Designing a minibinder for a Micrococcaceae glycosyltransferase

The target is a glycosyltransferase from Micrococcaceae. Its binding site combines a largely hydrophobic helical surface with neighboring loops that carry positive charges.

Target sequence: MNERLDLSLLEALQASGTQLLVIGPRTERDLETGKRLDAFLAANNVSWLGKLPYSDMQAHLGSARVGLTPYRDTPFNRAAFPLKTLDYLASGLPVVATDLPSVRWLDTDLVSISTGPSQFVEQVKQILQADPHAYPPARYRDFAKRHTWDERAAQLIRNIEGISEHANHTH

Starting binder, 67 residues: RRLYISLYYRDDDYFVLVENTETGSFEIAEFDDEESAKEFLEYLLRYLRRRYGKSGDFEVYEFFRER

Here is the predicted structure of the unmutated complex.
């Protein structure tokens, strides 16, 4: 957790009463970001578990209903390959994500794209309030299976080199 | 001389950065641990060698640590 996250989205979701599980360390450098994280993580509907081994994290993901990738629209985040999104899908979870090129590139309705706090909360609530059978884990895992480590590497190289050729990138 | 690949550590995360020096495009892959980042780098290099083998002259590898 650091300045790469869009805290406005997380704060709006917390304020809606959604039960939130947060896994990972704090690495923010900005004091104001730190104050906002202090308040967010102290909320009674937010459980912060810190950094966990992969096996422990996977056990917690088994009880989750939706994965969240609420990254800010920054040059760094726009260049990021969507590995976290793919990891959620591989765990059988639908994803609600910020509108970034990598999410558009996946081109799947298995990832819901949000453009602001109200839509972010609405999309998360839609998933949480729906019949769980509307989101069968196998559908998400099957999509993620097509993105093996070999395919992720190949796709990253294709992204950096372009699929067609350099002359076609303007449209 | 075409793709620069770097492995670096920042803010408790490991990154593989791939830059196309001819176009200025780049991609960043983020990992929770060093071993996963190194494993992904191995897949990248394997793919590149298979695709561009003897005629491929594309790679410069760079590793650094954050201070």
């Amino acid at each position: 957790m650091n300045e790469r996250l869009d805290l406005s989205l997380l704060e709006a979701l917390q304020a809606s009463g959604t039960q939130l599980l947060v896994i990972g360390p704090r690495t923010e450098r900005d004091l104001e970001t730190g104050k906002r994280l202090d308040a967010f993580l102290a909320a009674n509907n937010v459980s912060w578990l810190g950094k966990l081994p992969y096996s422990d994290m996977q056990a917690h993901l088994g009880s989750a209903r939706v994965g969240l990738t609420p990254y800010r629209d920054t040059p760094f985040n726009r260049a990021a390959f969507p590995l976290k999104t793919l990891d959620y899908l591989a765990s059988g979870l639908p994803v609600v994500a910020t509108d970034l090129p990598s999410v558009r590139w996946l081109d799947t309705d298995l990832v819901s794209i949000s453009t602001g706090p109200s839509q972010f909360v609405e999309q998360v609530k839609q998933i949480l309030q729906a019949d769980p059978h509307a989101y069968p884990p196998a559908r998400y895992r099957d999509f993620a299976k097509r993105h093996t480590w070999d395919e992720r590497a190949a796709q990253l190289i294709r992204n950096i080199e372009g699929i067609s050729e350099h002359a076609n990138h303007t449209h | 001389r075409r793709l620069y690949i770097s492995l670096y550590y920042r803010d408790d995360d490991y990154f593989v950065l791939v830059e196309n020096t001819e176009t200025g495009s780049f991609e960043i892959a983020e990992f929770d641990d060093e071993e996963s980042a190194k494993e992904f780098l191995e897949y990248l290099l394997r793919y590149l060698r298979r695709r561009y083998g003897k005629s491929g002259d594309f790679e410069v590898y760079e590793f650094f640590r954050e201070r």

At the start, the binder's helix and part of its sheet lie against target helix residues W149 to E161. Its third strand makes backbone hydrogen bonds with target A79 and F81, and an acidic binder loop meets target R29 and K51.

All structures and shifts in binding described here are computed predictions, unconfirmed by measurement. Each variant is made from, and compared with, the best design so far, called the working design.

1. Problem: What does R10→H do in the binder's first strand? Solution: It is predicted to be advantageous. R10 sits close to target R29, another positive charge, whereas the shorter, mostly neutral histidine hardly contacts it. Relief of charge repulsion is the likely benefit. H10 joins the working design.

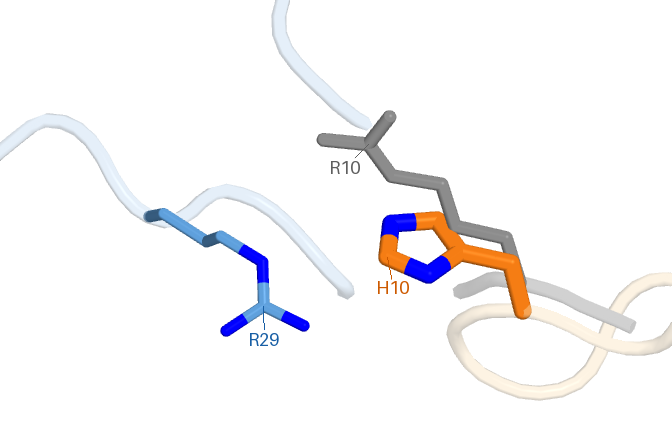
Binder R10→H beside target R29, with the old side chain gray, the new one orange and the target in blue. These views use one predicted model apiece and draw its polar contacts as dashes; only those that persist from model to model count as bonds in the text.

2. Problem: How does L48→Y fare in the binder's helix? Solution: The mutation is predicted to be severely damaging. Both side chains rest against target I157, but the variant loses a salt bridge between binder R51 and target E161. The bulkier ring may disturb how this end of the helix sits. L48 stays.

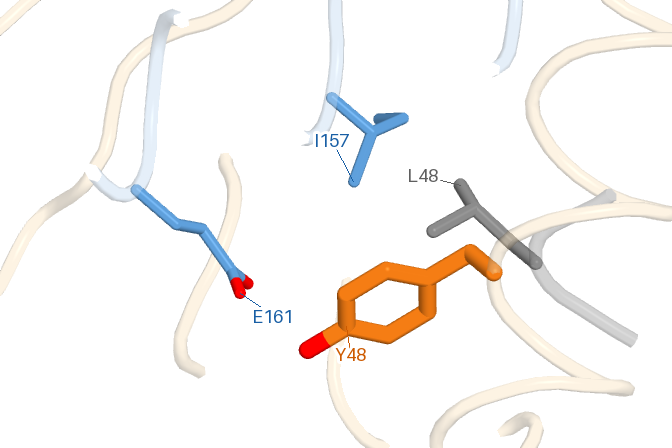
Binder L48→Y with target I157 and E161.

3. Problem: What follows from Y43→K, also in the binder's helix? Solution: This is predicted to be severely damaging. Y43 lies against target W149 and D150. The lysine variant cannot be placed reliably on the target, so there are no new contacts to explain the result. The working design keeps Y43.

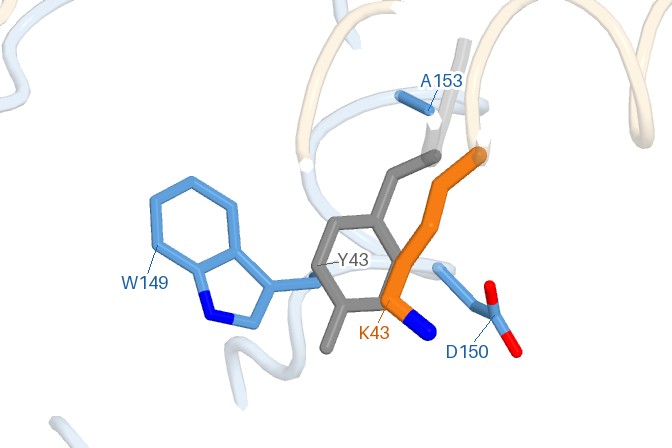
Binder Y43→K with target W149, D150 and A153.

4. Problem: What is the effect of E27→Q in the binder's third strand? Solution: The swap is predicted to be advantageous. Glutamine keeps the glutamate's contacts with target L156, N159 and I160 and adds hydrogen bonds to N159 and the backbone of target A79, although binder N20 loses its bond to the I160 backbone. A neutral amide, able to donate hydrogen bonds, probably suits this partly hydrophobic spot better than a charge. Q27 is carried forward.

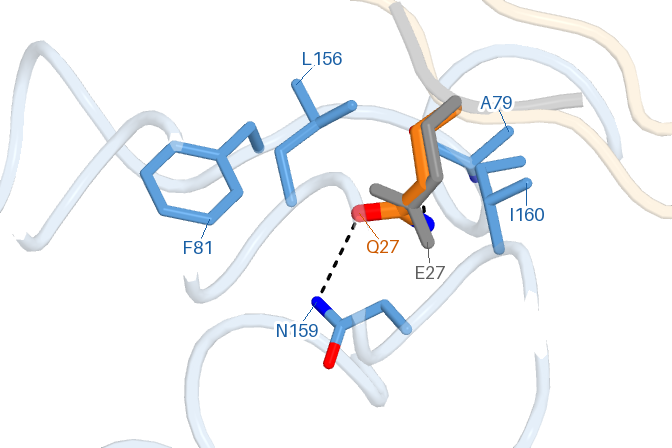
Binder E27→Q among target A79, F81, L156, N159 and I160.

5. Problem: How does Y43→K fare now that the binder carries Q27? Solution: Here it is predicted to be tolerated, with no clear gain. Lysine touches target W149 and D150, as tyrosine does, and forms a salt bridge with D150 that may offset the missing ring. Only Q27 distinguishes this from variant 3, so the effect may depend on background or reflect uncertainty in the prediction. Y43 stays.

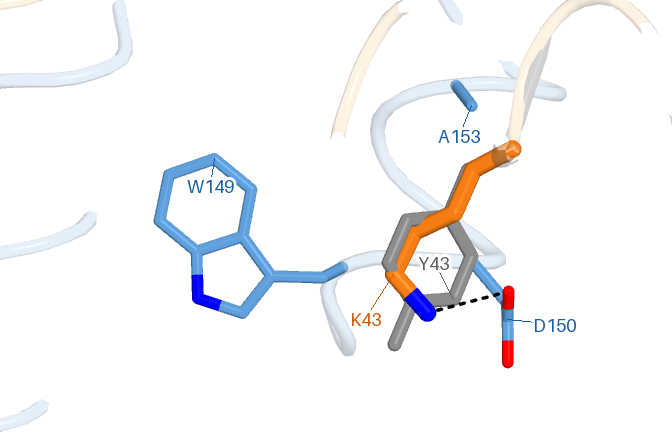
Binder Y43→K near target W149, D150 and A153.

6. Problem: What happens with F40→H in the binder's helix? Solution: It is predicted to be highly damaging. F40 nestles among target W149, R152, A153 and L156, while the histidine variant has no dependable bound arrangement. A smaller, more polar ring presumably fills this mostly hydrophobic patch poorly. F40 is retained.

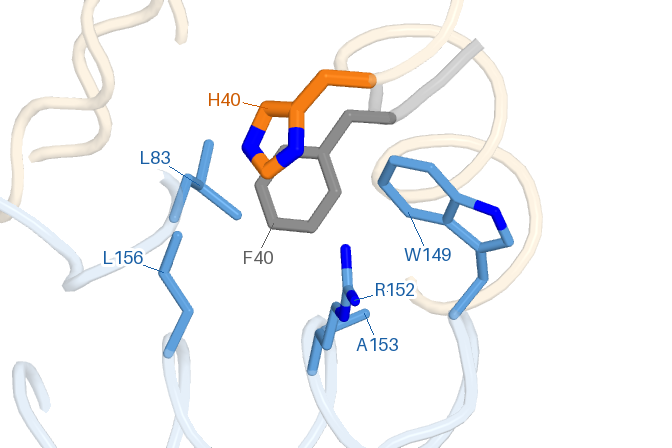
Binder F40→H among target L83, W149, R152, A153 and L156.

7. Problem: What does D11→E do in the binder's acidic loop? Solution: The longer acid is predicted to be tolerated. It gives up the aspartate's contact with target T27 but preserves the salt bridge to target R29, suggesting that the T27 contact matters little. The working design keeps D11.

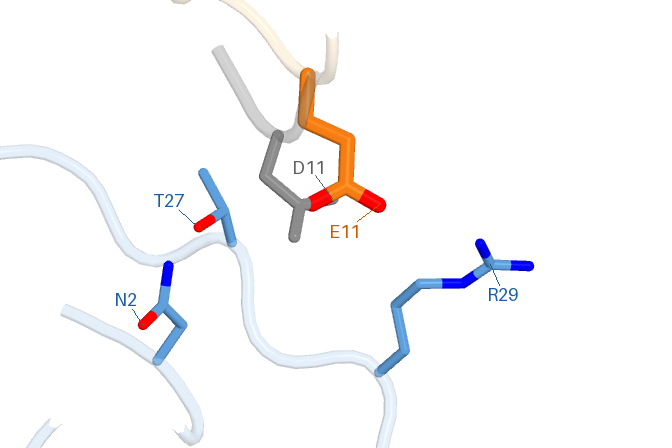
Binder D11→E with target N2, T27 and R29.

8. Problem: How does the same binder loop respond to D12→N? Solution: Removing the charge is predicted to be tolerated. The salt bridge to target K51 disappears, leaving asparagine only grazing target P25, T27 and K51, and binder I28 loses its packing against target A79. The bridge apparently contributes little, as is common for charge pairs open to water. D12 remains.

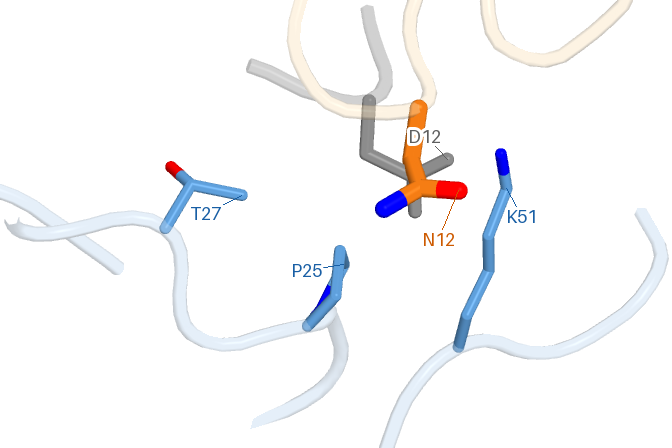
Binder D12→N with target P25, T27 and K51.

9. Problem: What comes of Y43→M in the binder's helix? Solution: Methionine is predicted to be damaging. It maintains the contact with target W149 but drops the one with D150. Tyrosine and the lysine of variant 5 reach both, so a polar tip near D150 may help, though variant 3 shows that having one is no guarantee. Y43 is kept.

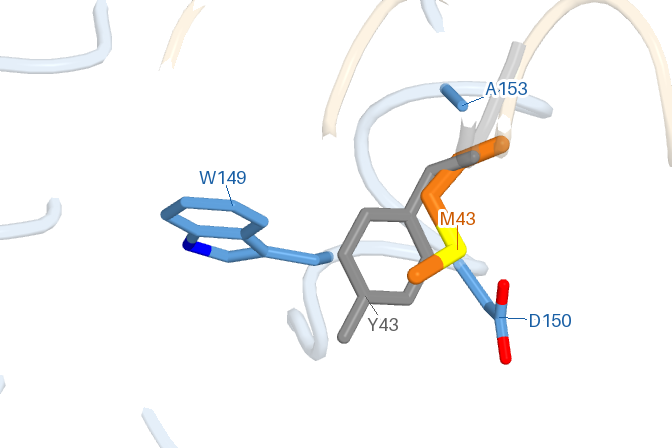
Binder Y43→M with target W149, D150 and A153.

10. Problem: What does E30→D change in the binder's third strand? Solution: Shortening the acid is predicted to be tolerated. Either residue forms a salt bridge with target R4. Elsewhere, binder D13 loses its own bridge to R4, and binder R1 gains a contact with target E161. With no clear net effect, E30 stays.

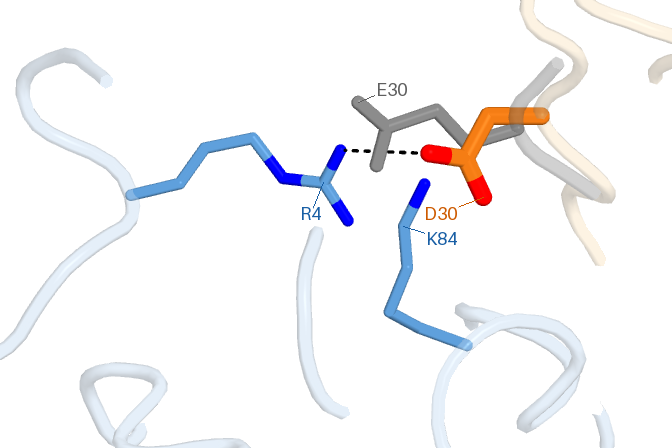
Binder E30→D with target R4 and K84.

11. Problem: How does S25→H fare in that same binder strand? Solution: It is predicted to be neutral. Serine and histidine both merely brush target I160, so the larger side chain appears to add nothing to the interface. The working design retains S25.

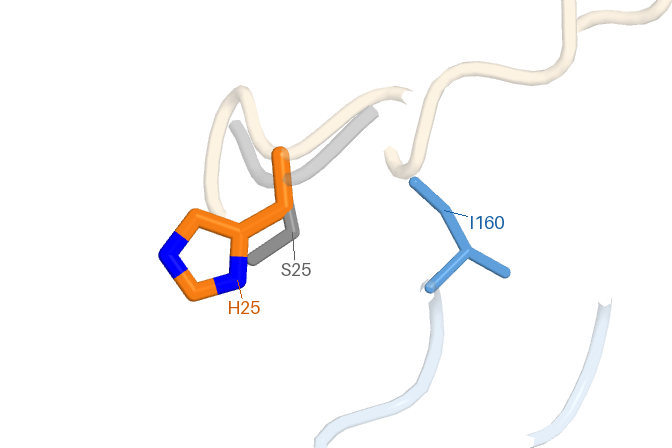
Binder S25→H beside target I160.

12. Problem: What is the effect of H10→Y in the binder's first strand? Solution: Tyrosine is predicted to be tolerated. Like histidine, it makes little contact with target R29. This supports the idea that variant 1 benefits from losing a positive charge, with no special role for histidine. H10 stays.

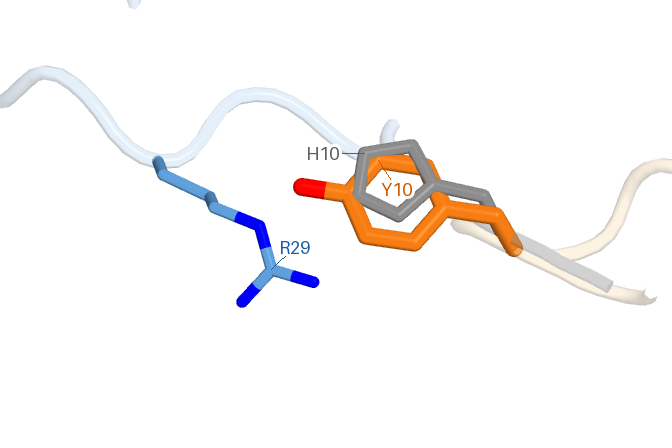
Binder H10→Y beside target R29.

13. Problem: What happens with L3→F, early in the binder's first strand? Solution: This mutation is predicted to be advantageous. Leucine scarcely reaches target I157, I160 and E161, whereas phenylalanine settles against both isoleucines, probably filling spare room beside a hydrophobic surface. Binder N20 regains its hydrogen bond to the I160 backbone and binder S25 now rests on I160, while binder Q27 loses its bond to the target A79 backbone. F3 enters the working design.

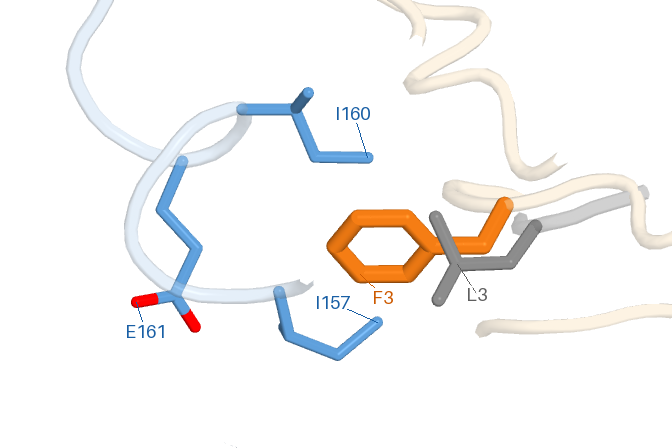
Binder L3→F with target I157, I160 and E161.

14. Problem: What does L48→F do in the binder's helix? Solution: It is predicted to be severely damaging. Position 48 still meets target I157, but binder F3 loses its contact with I157, binder S25 with target I160, and binder Y47 with target A154. New contacts, from binder Q27 to target W105 and from Y47 to target E161 (including a hydrogen bond), do not compensate. As with tyrosine, an aromatic ring here seems to upset the surrounding fit. L48 is retained.

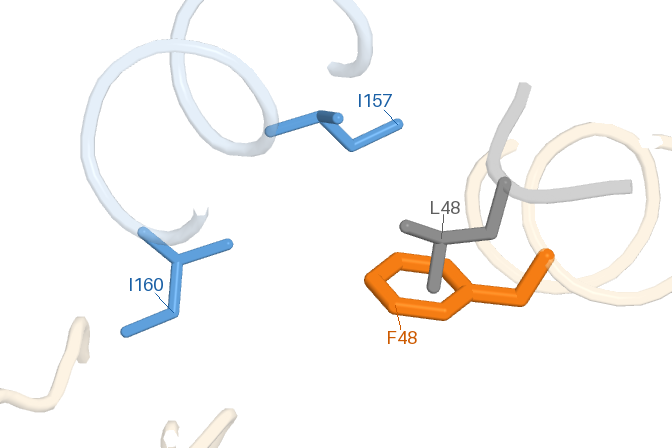
Binder L48→F with target I157 and I160.

15. Problem: How does the binder's third strand respond to S25→M? Solution: The change is predicted to be tolerated. Methionine keeps serine's contact with target I160 and extends to target A167. That extra reach toward the end of the target chain brings no evident benefit, so S25 stays.

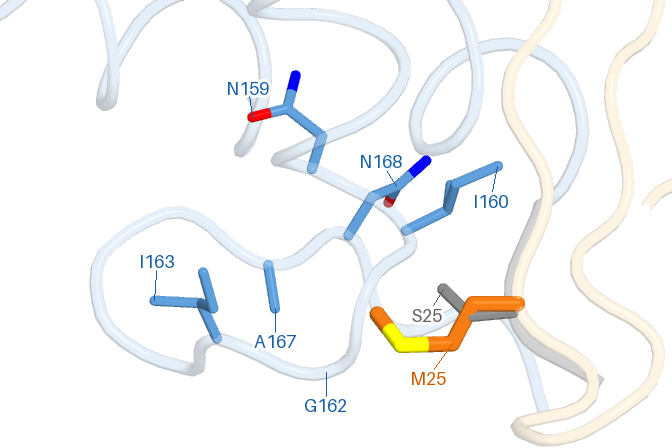
Binder S25→M with target residues including N159, I160, I163 and A167.

16. Problem: What follows from L44→K in the binder's helix? Solution: Lysine here is predicted to be highly damaging. L44 sits against target A153 and I157, and the variant yields no trustworthy model of the complex. The likely cause is the cost of burying a charge against nonpolar side chains. The working design keeps L44.

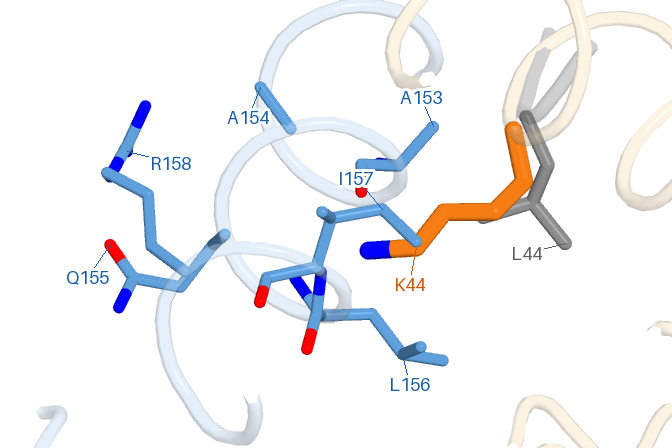
Binder L44→K, overlaid on the earlier design's pose, with target A153 through R158.

17. Problem: What is the effect of S25→A in the binder's third strand? Solution: Alanine is predicted to be tolerated. It contacts target I160 just as serine does, suggesting that the hydroxyl group is dispensable. S25 remains.

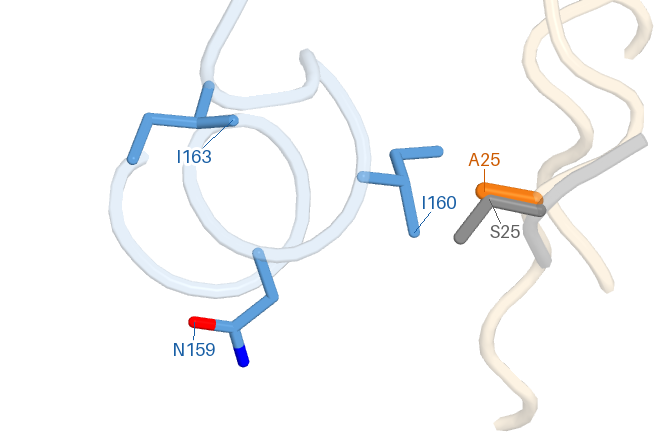
Binder S25→A with target N159, I160 and I163.

The best design overall carries L3→F + R10→H + E27→Q. It is predicted to bind far better than the starting binder, and its interface is modelled with confidence.

Final binder: RRFYISLYYHDDDYFVLVENTETGSFQIAEFDDEESAKEFLEYLLRYLRRRYGKSGDFEVYEFFRER

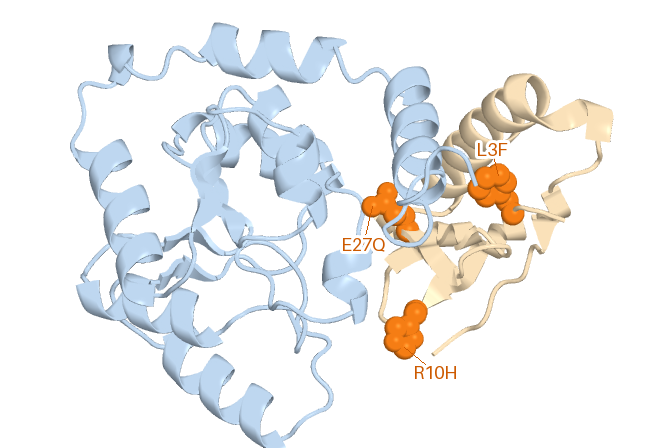
The final complex, with the target pale blue, the binder pale orange and the side chains that differ from the start as orange spheres.

Against this target, the predictions favor a close hydrophobic fit along the target helix. Binder F40 covers target W149, A153 and L156, binder L44 and L48 meet target I157, and phenylalanine at binder position 3 spans target I157 and I160. Size needs to match the position, since a ring is favored over leucine at 3 and strongly disfavored at 48. The predictions also argue strongly against a polar ring at 40 or a positive charge at 44.

Around that core, they favor a neutral amide at binder position 27, hydrogen bonded to target N159, and a side chain at binder position 43 that reaches both target W149 and D150. Tyrosine does this, lysine gives mixed results and methionine falls short. The backbone pairing of binder I28 with target A79 and F81 is present at both start and finish, though no variant tests it directly.

The edges look more permissive. Either acid serves at binder positions 11 and 30, opposite target R29 and R4, while binder position 12 can lose its charge and position 25 accepts small and large side chains. At binder position 10, the predictions favor an uncharged residue, avoiding a positive charge beside target R29.